# Side-chain replacements in a nanobody against an HTH OST-type domain

The target is a bacterial HTH OST-type domain-containing protein.

Target sequence: MRKESIPVDLDIVNDIIKELFNKKDVIRTSDIIRQYCGGFYSNKGISAFRSFNAQFGKLLKRNEEFLGIHEVRAGVSEKDDLDHPTTTSEWEGSVS

Starting nanobody, numbered sequentially along the chain: QVKLQESGGGLVQPGESLTLSCAVSVRGISIDDMGWYRQAPGKQREMVASIDNGGNTEYLDSVKGRFTVSRDNTKNTVKLQMNSLKPEDTAIYYCNAATIRGAVFNDYWGQGTQVTVSS

This is the structural model for those sequences.
């Protein structure tokens, strides 16, 4: 049996969110992933990125209070960094 | 600790069906997502089907309408009903269980079960 663990540093995520809100009133999960990971890639052709992107979105949702955000739209169409179509969520600040 | 045990793999003819089952043994931990991944020789591992603790499912495009994932949260069991099997479905199928504890993602993997669809 194998176990794989991916810790996410919520203080870094919080700093990224603050920087993004300096430029925009609405930010996307994909924007946060790009800064945290150095790129955003859909699950088409790479299953590991599909799992990570979905889990990252769930982490944001479970930590909305700490991060000071709330989800305002789901299923927003966009393209990943290889021009593959995908979806993301959009967030607004709850405390600025 | 988390233990996963797959069963139900085997050799079948095209068009036949198989049911994969996975028993997930955990103590004191809630499982957020369960699912099935597969890996064919020379290819990357891919998600086949996933199901969260609320029953929401997601499928690989090529298996939609043929495969059905289901979950028993009381027994922590996940099953994959595979209908209309094709040679392209030949792979080792892995059970997956995922937890999110605080800010840590944990993925647990079984050893895999072989599914072979003969020509």
């Amino acid at each position: 049996m194998r176990k794989e663990s991916i810790p996410v540093d919520l203080d870094i995520v919080n700093d990224i969110i603050k920087e993004l809100f300096n430029k925009k009133d609405v930010i996307r999960t994909s924007d946060i992933i790009r800064q945290y990971c150095g790129g955003f890639y859909s699950n088409k052709g790479i299953s590991a990125f599909r799992s990570f992107n979905a889990q990252f979105g769930k982490l944001l949702k479970r930590n909305e209070e700490f991060l000071g955000i709330h989800e305002v739209r789901a299923g927003v169409s966009e393209k990943d960094d290889l021009d593959h179509p995908t979806t993301t969520s959009e967030w607004e600040g709850s405390v600025s | 600790q988390v233990k996963l045990q797959e069963s139900g793999g085997g050799l079948v003819q095209p068009g036949e069906s198989l049911t994969l089952s996975c028993a997930v043994s955990v103590r004191g931990i809630s499982i957020d997502d369960m699912g099935w991944y597969r890996q064919a020789p020379g290819k990357q591992r891919e998600m086949v089907a996933s199901i969260d603790n609320g029953g929401n499912t997601e499928y690989l495009d090529s298996v939609k309408g043929r495969f059905t994932v289901s979950r028993d949260n009381t027994k922590n069991t996940v099953k994959l009903q595979m209908n209309s099997l094709k040679p392209e479905d030949t792979a080792i199928y892995y059970c997956n269980a995922a937890t999110i504890r605080g800010a840590v993602f944990n993925d647990y993997w079984g050893q895999g079960t072989q599914v072979t669809v003969s020509s």

All structures and outcomes here are computed predictions, with no experimental testing behind them.

## Trial 1: Tyr59Phe

Tyr59, in the binder's CDR2, has no steady contact with the target. Replacing it with Phe gives predicted binding about equivalent to the starting design's. Phe59 finds no partner either, so the lost hydroxyl probably has no role at the interface. The starting sequence remains the working design.

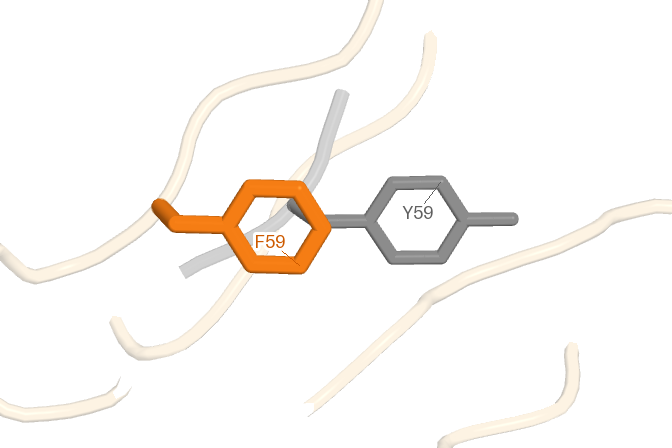
Tyr59Phe, with the old side chain gray and the new one orange; target residues, blue in these close-ups, are too distant to appear here. The close-ups each come from a single predicted structure, whose polar contacts are dashed; the text goes by what most predictions agree on, which may be fewer bonds.

## Trial 2: Ala98Pro

Ala98, early in the binder's CDR3, just grazes the target's Gln55. Introducing Ala98Pro decreases predicted affinity, and the replacement is dropped. The variant has no reliable pose to inspect. Proline restricts the backbone and removes its amide hydrogen, which may disturb the shape of the loop.

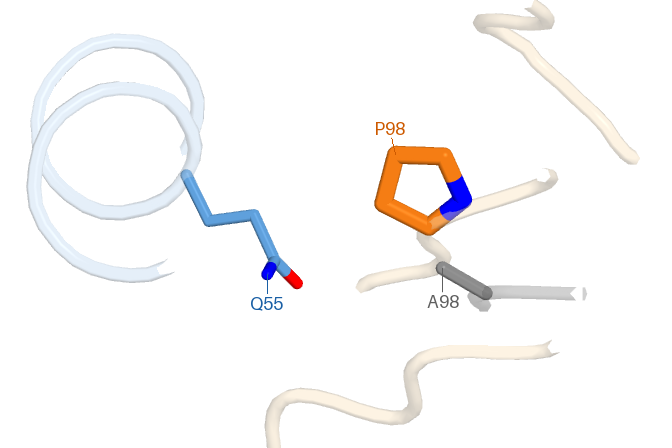
Ala98Pro beside the target's Gln55.

## Trial 3: Val104Thr

Val104 in CDR3 rests against the target's Pro7. Modelled binding after Val104Thr improves, and this variant becomes the working design. Thr104 rests on the same proline, so the contacts do not explain the gain. Threonine keeps valine's branched, strand-friendly shape, and its hydroxyl may be more comfortable if the site is partly exposed to water.

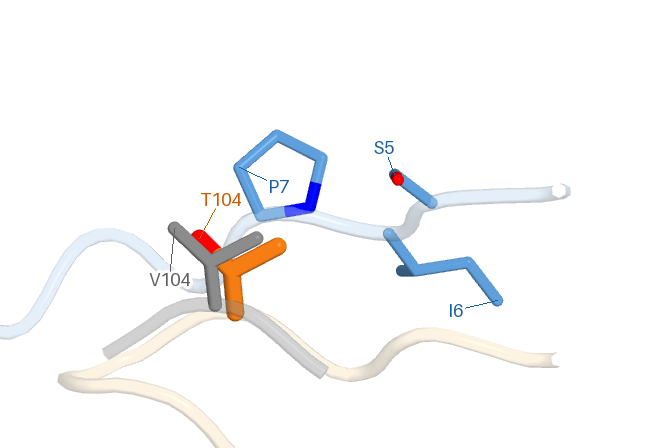
Val104Thr with target residues Ser5, Ile6 and Pro7.

## Trial 4: Phe105Tyr

Phe105 in CDR3 pairs its backbone with the target's Ile6, while its ring nestles among that residue, Val8, Phe52, Gln55, Phe56 and Leu59. Predicted binding by the Phe105Tyr variant trails that of the working design, so Phe stays. No dependable pose emerges. This mostly hydrophobic pocket probably offers an added hydroxyl neither room nor a hydrogen-bond partner.

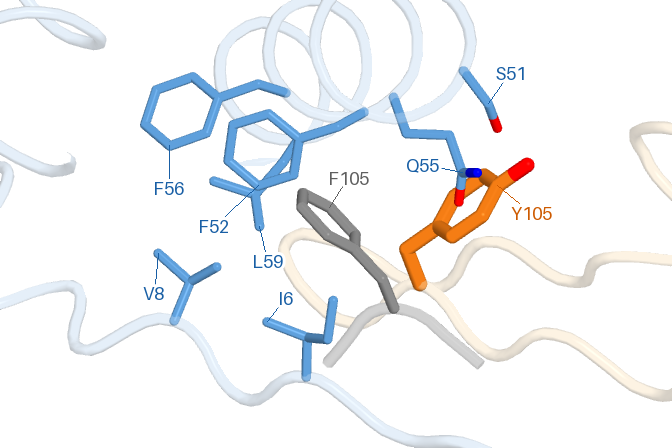
Phe105Tyr, overlaid on the earlier pose, among target residues Ile6, Val8, Phe52, Gln55, Phe56 and Leu59.

## Trial 5: Asp32Glu, Glu58Tyr and Asn106Gln

The binder's Asp32 (CDR1) forms a salt bridge with target Arg62, and its Glu58 (CDR2) packs and pairs with target Arg50. Asn106 (CDR3) lies against target Lys3 and hydrogen-bonds to Ser5.

The model estimates that the three replacements greatly diminish binding, and none is kept. The pose becomes uncertain. Removing the acid opposite Arg50 or lengthening the other two side chains could each be responsible.

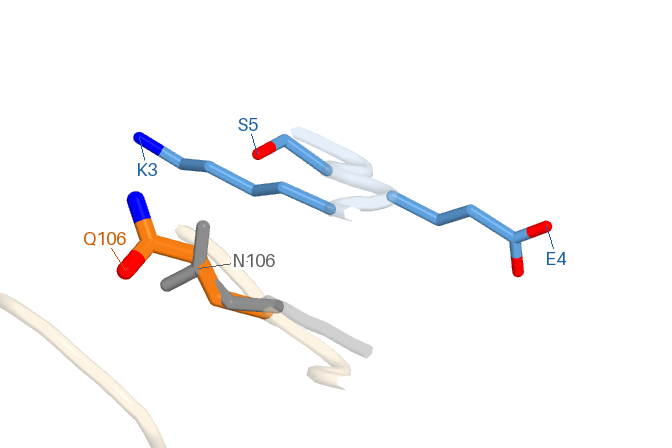
Asn106Gln beside target residues Lys3, Glu4 and Ser5.

## Trial 6: Asn53Asp, Glu58Asp and Arg101Glu

Neither Asn53 in CDR2 nor Arg101 in CDR3 touches the target consistently, while Glu58 holds the salt bridge to target Arg50. If you make these three replacements, predicted binding goes up sharply, and all three enter the working design.

Asp58 keeps the salt bridge, Asp53 brushes target Lys58, and Glu101 has no steady partner. Elsewhere, binder Asp61 pairs with target Lys44, and Asp32 and Thr99 gain backbone hydrogen bonds to target Lys58 and Gln55. Ile100 loses its backbone bond to target Arg62, and Phe105 its packing on Ile6. A more negative binder plausibly suits this lysine- and arginine-rich surface, though no single replacement can be credited.

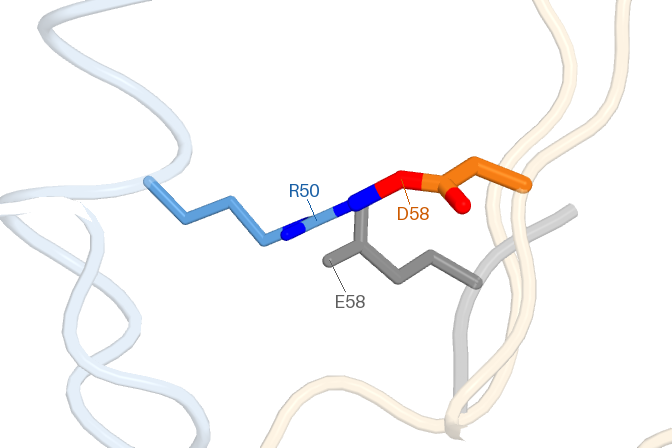
Glu58Asp opposite the target's Arg50.

## Trial 7: Asn106Asp

The binder's Asn106 lies against target Lys3, hydrogen-bonds to Ser5 and now has a backbone hydrogen bond with Gln55. Compared with the working design, Asn106Asp comes out about equivalent in predicted binding and is not adopted. Aspartate preserves all these contacts, suggesting that a short polar side chain serves here with or without a charge.

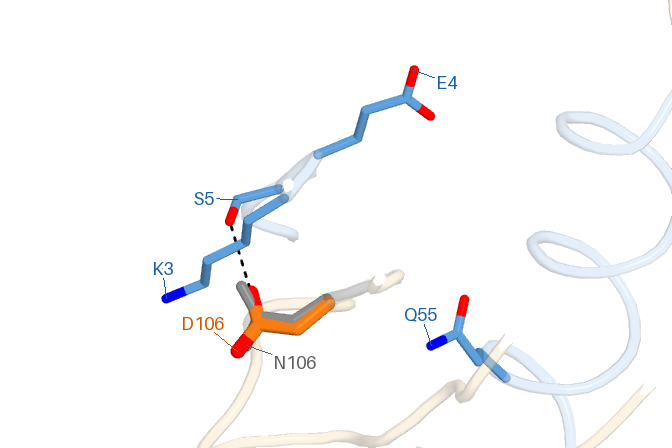
Asn106Asp with target residues Lys3, Glu4, Ser5 and Gln55.

## Trial 8: Thr104Phe, Asn106Met and Asp107Tyr

In CDR3, Thr104 rests on target Pro7 and Asn106 bonds to Ser5 and Gln55. Asp107 pairs its backbone with target Glu4 and hydrogen-bonds to Ser51. Introducing the three replacements lowers predicted affinity, so they are discarded.

Phe104 still meets Pro7, Met106 packs against Lys3 and Ser5 without hydrogen bonds, and Tyr107 keeps the backbone pairing but trades Ser51 for packing on Ile6. The pose shifts, breaking the salt bridges to target Arg50 and Lys44, although binder Asp53 gains one to Lys58. The added bulk may seat the whole nanobody less favorably.

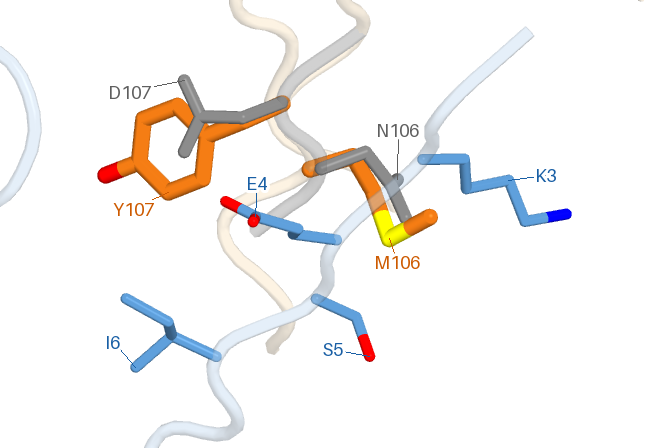
Asp107Tyr and Asn106Met near target Lys3, Glu4, Ser5 and Ile6, with the old binder overlaid on the new pose.

## Trial 9: Ala103Met

Ala103 in CDR3 pairs its backbone with target Val8 and touches Leu10. Modelled binding after Ala103Met deteriorates severely, and alanine is retained. Met103 keeps both interactions, and binder Asp32 and Asp33 even gain salt bridges to target Lys58 and Arg50. The contacts therefore do not explain the drop, though a long side chain may fit poorly here.

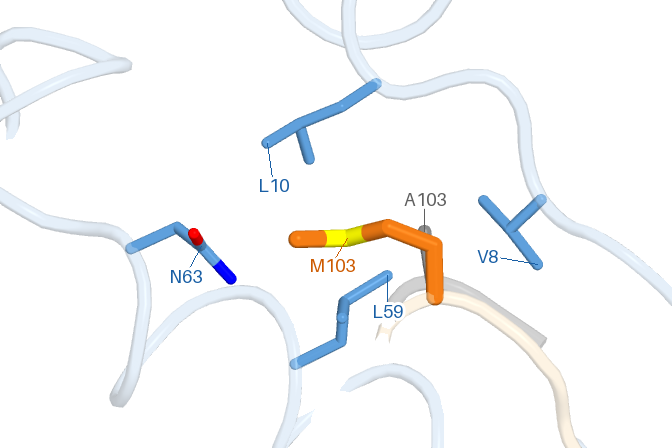
Ala103Met near target residues Val8, Leu10, Leu59 and Asn63.

## Trial 10: Asp107Ser

The binder's Asp107 pairs with the backbone of target Glu4 and hydrogen-bonds to Ser51. Predicted binding by the Asp107Ser variant resembles that of the working design, which stays as it is. Ser107 keeps the backbone pairing but loses Ser51, while target Lys58 swaps its salt bridge with binder Asp33 for bridges with Asp32 and Asp53. The backbone seems to matter more than the carboxylate at position 107.

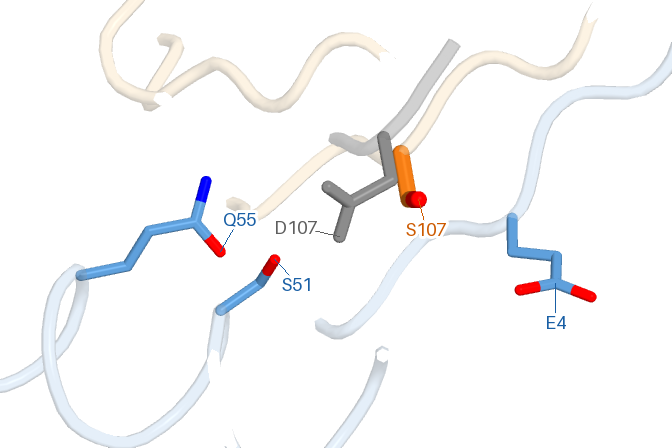
Asp107Ser with target residues Glu4, Ser51 and Gln55.

## Trial 11: Phe105Trp, Asn106Thr and Asp107Glu

The binder's Phe105 fills the hydrophobic pocket, Asn106 bonds to target Ser5 and Gln55, and Asp107 bonds to Glu4 and Ser51. The model estimates that these replacements together diminish binding drastically, and they are set aside. No trustworthy pose remains. Since even tyrosine fares poorly at 105, the larger tryptophan is a natural suspect, but its effect is not isolated.

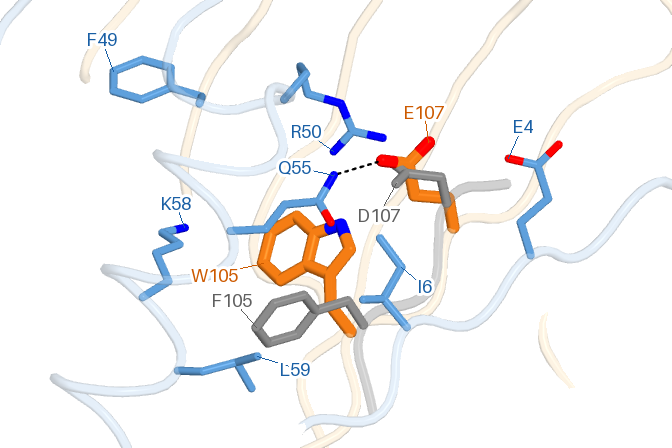
Phe105Trp and Asp107Glu with target residues including Glu4, Ile6, Gln55 and Leu59.

## Trial 12: Asn106Trp

Here the binder's Asn106, which touches target Lys3 and bonds to Ser5 and Gln55, is replaced alone. If you make Asn106Trp, predicted binding goes down, so asparagine stays. Trp106 lies across Lys3 and Ser5 and retains the backbone bond to Gln55, but the hydrogen bond to Ser5 disappears. Aspartate keeps that bond and is tolerated, which suggests that extra packing is a poor substitute for it.

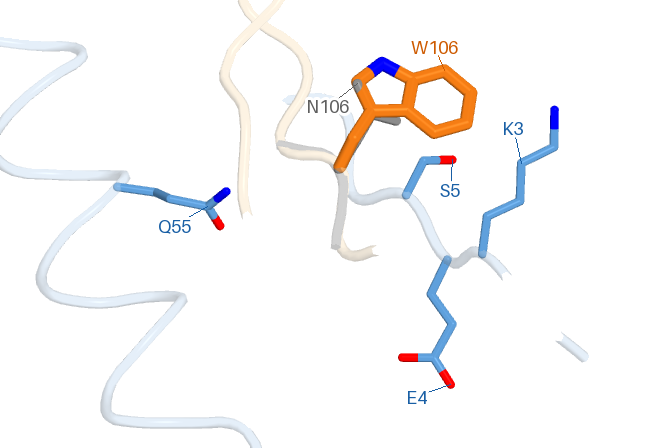
Asn106Trp beside target residues Lys3, Glu4, Ser5 and Gln55.

## Trial 13: Phe105Val, Asn106Tyr and Tyr108Arg

In CDR3, Phe105 occupies the pocket, Asn106 bonds to target Ser5, and Tyr108 leans on target Met1 and Lys3. Against the working design, this combination is predicted to bind far worse and is not carried forward. Its pose is unresolved. Valine may underfill the pocket, tyrosine may lose the Ser5 bond, and arginine may be repelled by Lys3, but the trial cannot separate these possibilities.

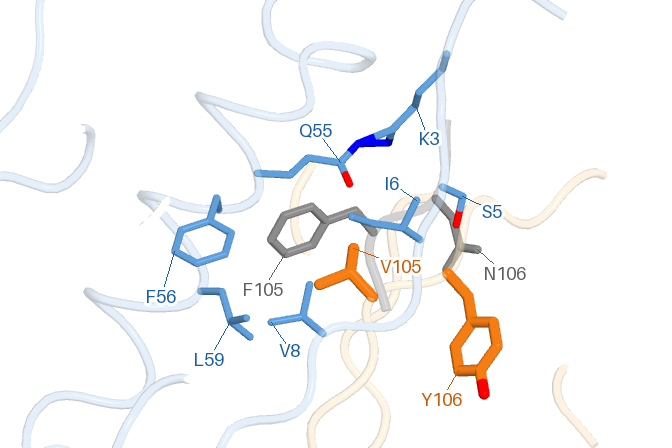
Phe105Val and Asn106Tyr with target residues including Lys3, Ser5, Val8, Phe56 and Leu59.

## Trial 14: Asp52Tyr

The binder's Asp52, in CDR2, only skims target Lys58. Introducing Asp52Tyr leaves predicted affinity essentially unchanged, and the working design keeps aspartate. Tyr52 makes similarly faint contact with target Ala54, and binder Trp109 gains packing on target Glu4. Position 52 appears peripheral enough to accept very different side chains.

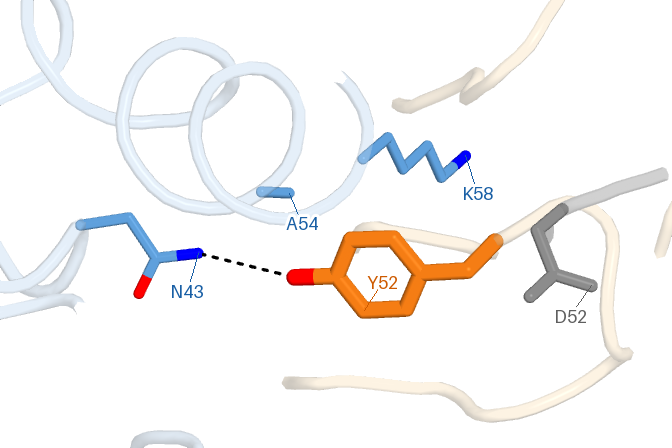
Asp52Tyr near target residues Asn43, Ala54 and Lys58.

## Trial 15: Asp32Tyr, Asp58Tyr and Asn106Ser

The binder's Asp32 pairs with target Arg62 and has a backbone bond with Lys58. Its Asp58 pairs with target Arg50, and Asn106 bonds to Ser5 and Gln55. Modelled binding after the three replacements deteriorates steeply, and they are dropped.

Tyr32 has no steady contact, Tyr58 merely packs against Arg50, and Ser106 only grazes target residues 3 to 5. Losing the salt bridges and hydrogen bonds together probably outweighs the contacts gained elsewhere, such as binder Ile100 on target Leu59.

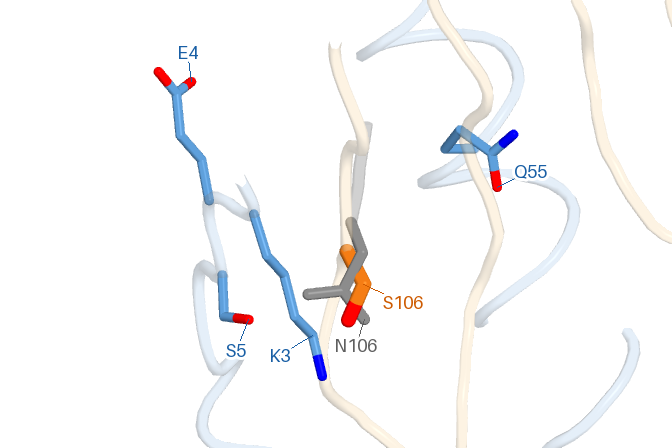
Asn106Ser with target residues Lys3, Glu4, Ser5 and Gln55.

## Trial 16: Asp53Gln

Asp53, in the binder's CDR2, makes only glancing contact with target Lys58. Predicted binding by the Asp53Gln variant surpasses that of the working design, which it now replaces.

Gln53 itself has no steady partner. Binder framework residues Gln44 and Met47 gain hydrogen bonds to target Ser47 and Asn43, and Ala98 settles against Gln55, while Asp32 and Thr99 lose their backbone bonds to the target. The benefit seems indirect, and the acid introduced at 53 in trial 6 appears unnecessary.

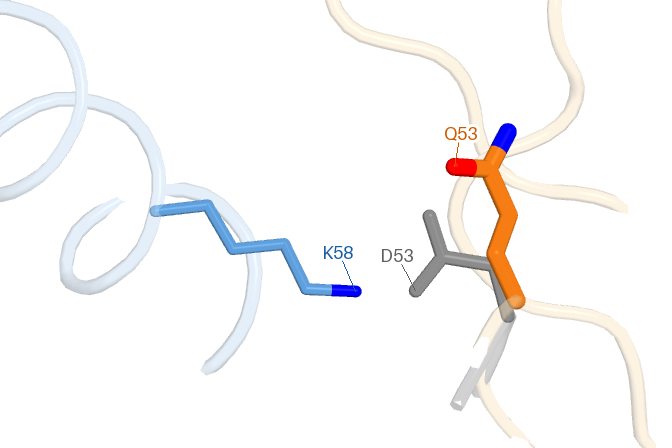
Asp53Gln near the target's Lys58.

## Trial 17: Ala98Ile

Ala98 in CDR3 now sits against target Gln55. The model estimates that Ala98Ile greatly diminishes binding, so alanine stays. Ile98 still touches Gln55, and binder Ile100 gains contacts with target Leu59 and Arg62. However, framework residues Gln44, Arg45 and Met47 lose their hydrogen bonds to target Ser47 and Asn43. Together with the proline result, this suggests a tight spot where extra bulk can lever the framework away.

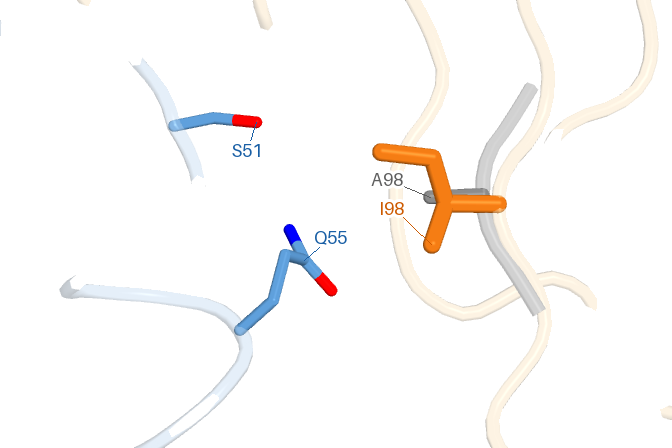
Ala98Ile beside target residues Ser51 and Gln55.

## Trial 18: Asp32Leu, Asp33Met and Asp58Asn

The binder's Asp32 and Asp33 (CDR1) and Asp58 (CDR2) form salt bridges with target Arg62, Lys58 and Arg50, respectively. If you make all three replacements, predicted binding falls a long way, and the working design is unchanged. The variant has no convincing pose. Removing the acids facing this positively charged helix is the likely cause, although their individual shares are unknown.

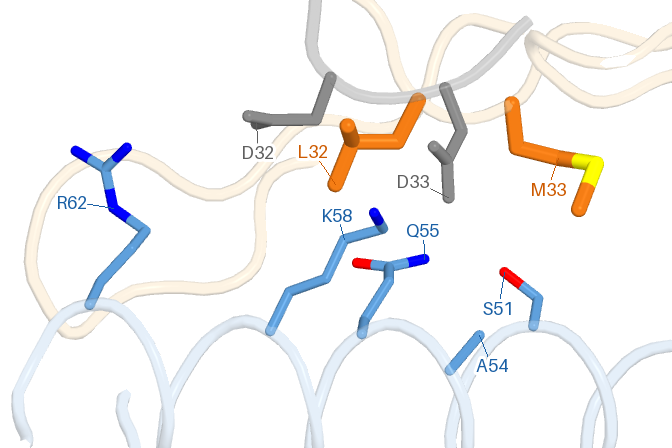
Asp32Leu and Asp33Met facing target residues including Gln55, Lys58 and Arg62.

## The final design and what the target wants

The best design is the one from trial 16, carrying Asn53Gln, Glu58Asp, Arg101Glu and Val104Thr. It has a confidently modelled interface and is predicted to bind far better than the starting nanobody.

Final sequence: QVKLQESGGGLVQPGESLTLSCAVSVRGISIDDMGWYRQAPGKQREMVASIDQGGNTDYLDSVKGRFTVSRDNTKNTVKLQMNSLKPEDTAIYYCNAATIEGATFNDYWGQGTQVTVSS

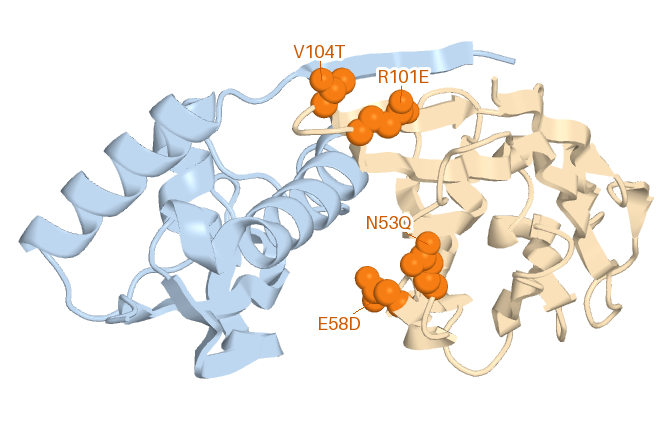
The final complex, with the target pale blue, the binder pale orange and side chains that differ from the start as orange spheres.

The predictions favor a binder whose CDR3 runs alongside the target's N-terminal strand, with Ala103, Phe105, Asp107 and framework Trp109 pairing their backbones with target Val8, Ile6, Glu4 and Arg2. Phenylalanine at 105 suits the pocket formed by target Val8, Phe52, Gln55, Phe56 and Leu59. Around it, they favor alanine at 98 and 103, threonine at 104, and a short polar residue, Asn or Asp, at 106. Position 107 accepts Asp or Ser.

Opposite the target's basic helix, the favored designs keep acids at binder positions 32, 33 and 58, though these are only varied in combinations. Ile100 packs on that helix, and framework residues 44, 45 and 47 add hydrogen bonds around target Asn43 and Ser47. Binder position 53 does better with glutamine than aspartate, while 52 and 59 tolerate the replacements tried.

The predictions argue against enlarging binder residues 98, 103 or 106, putting proline at 98, adding a hydroxyl to the ring at 105, or stripping away the acids that face the helix.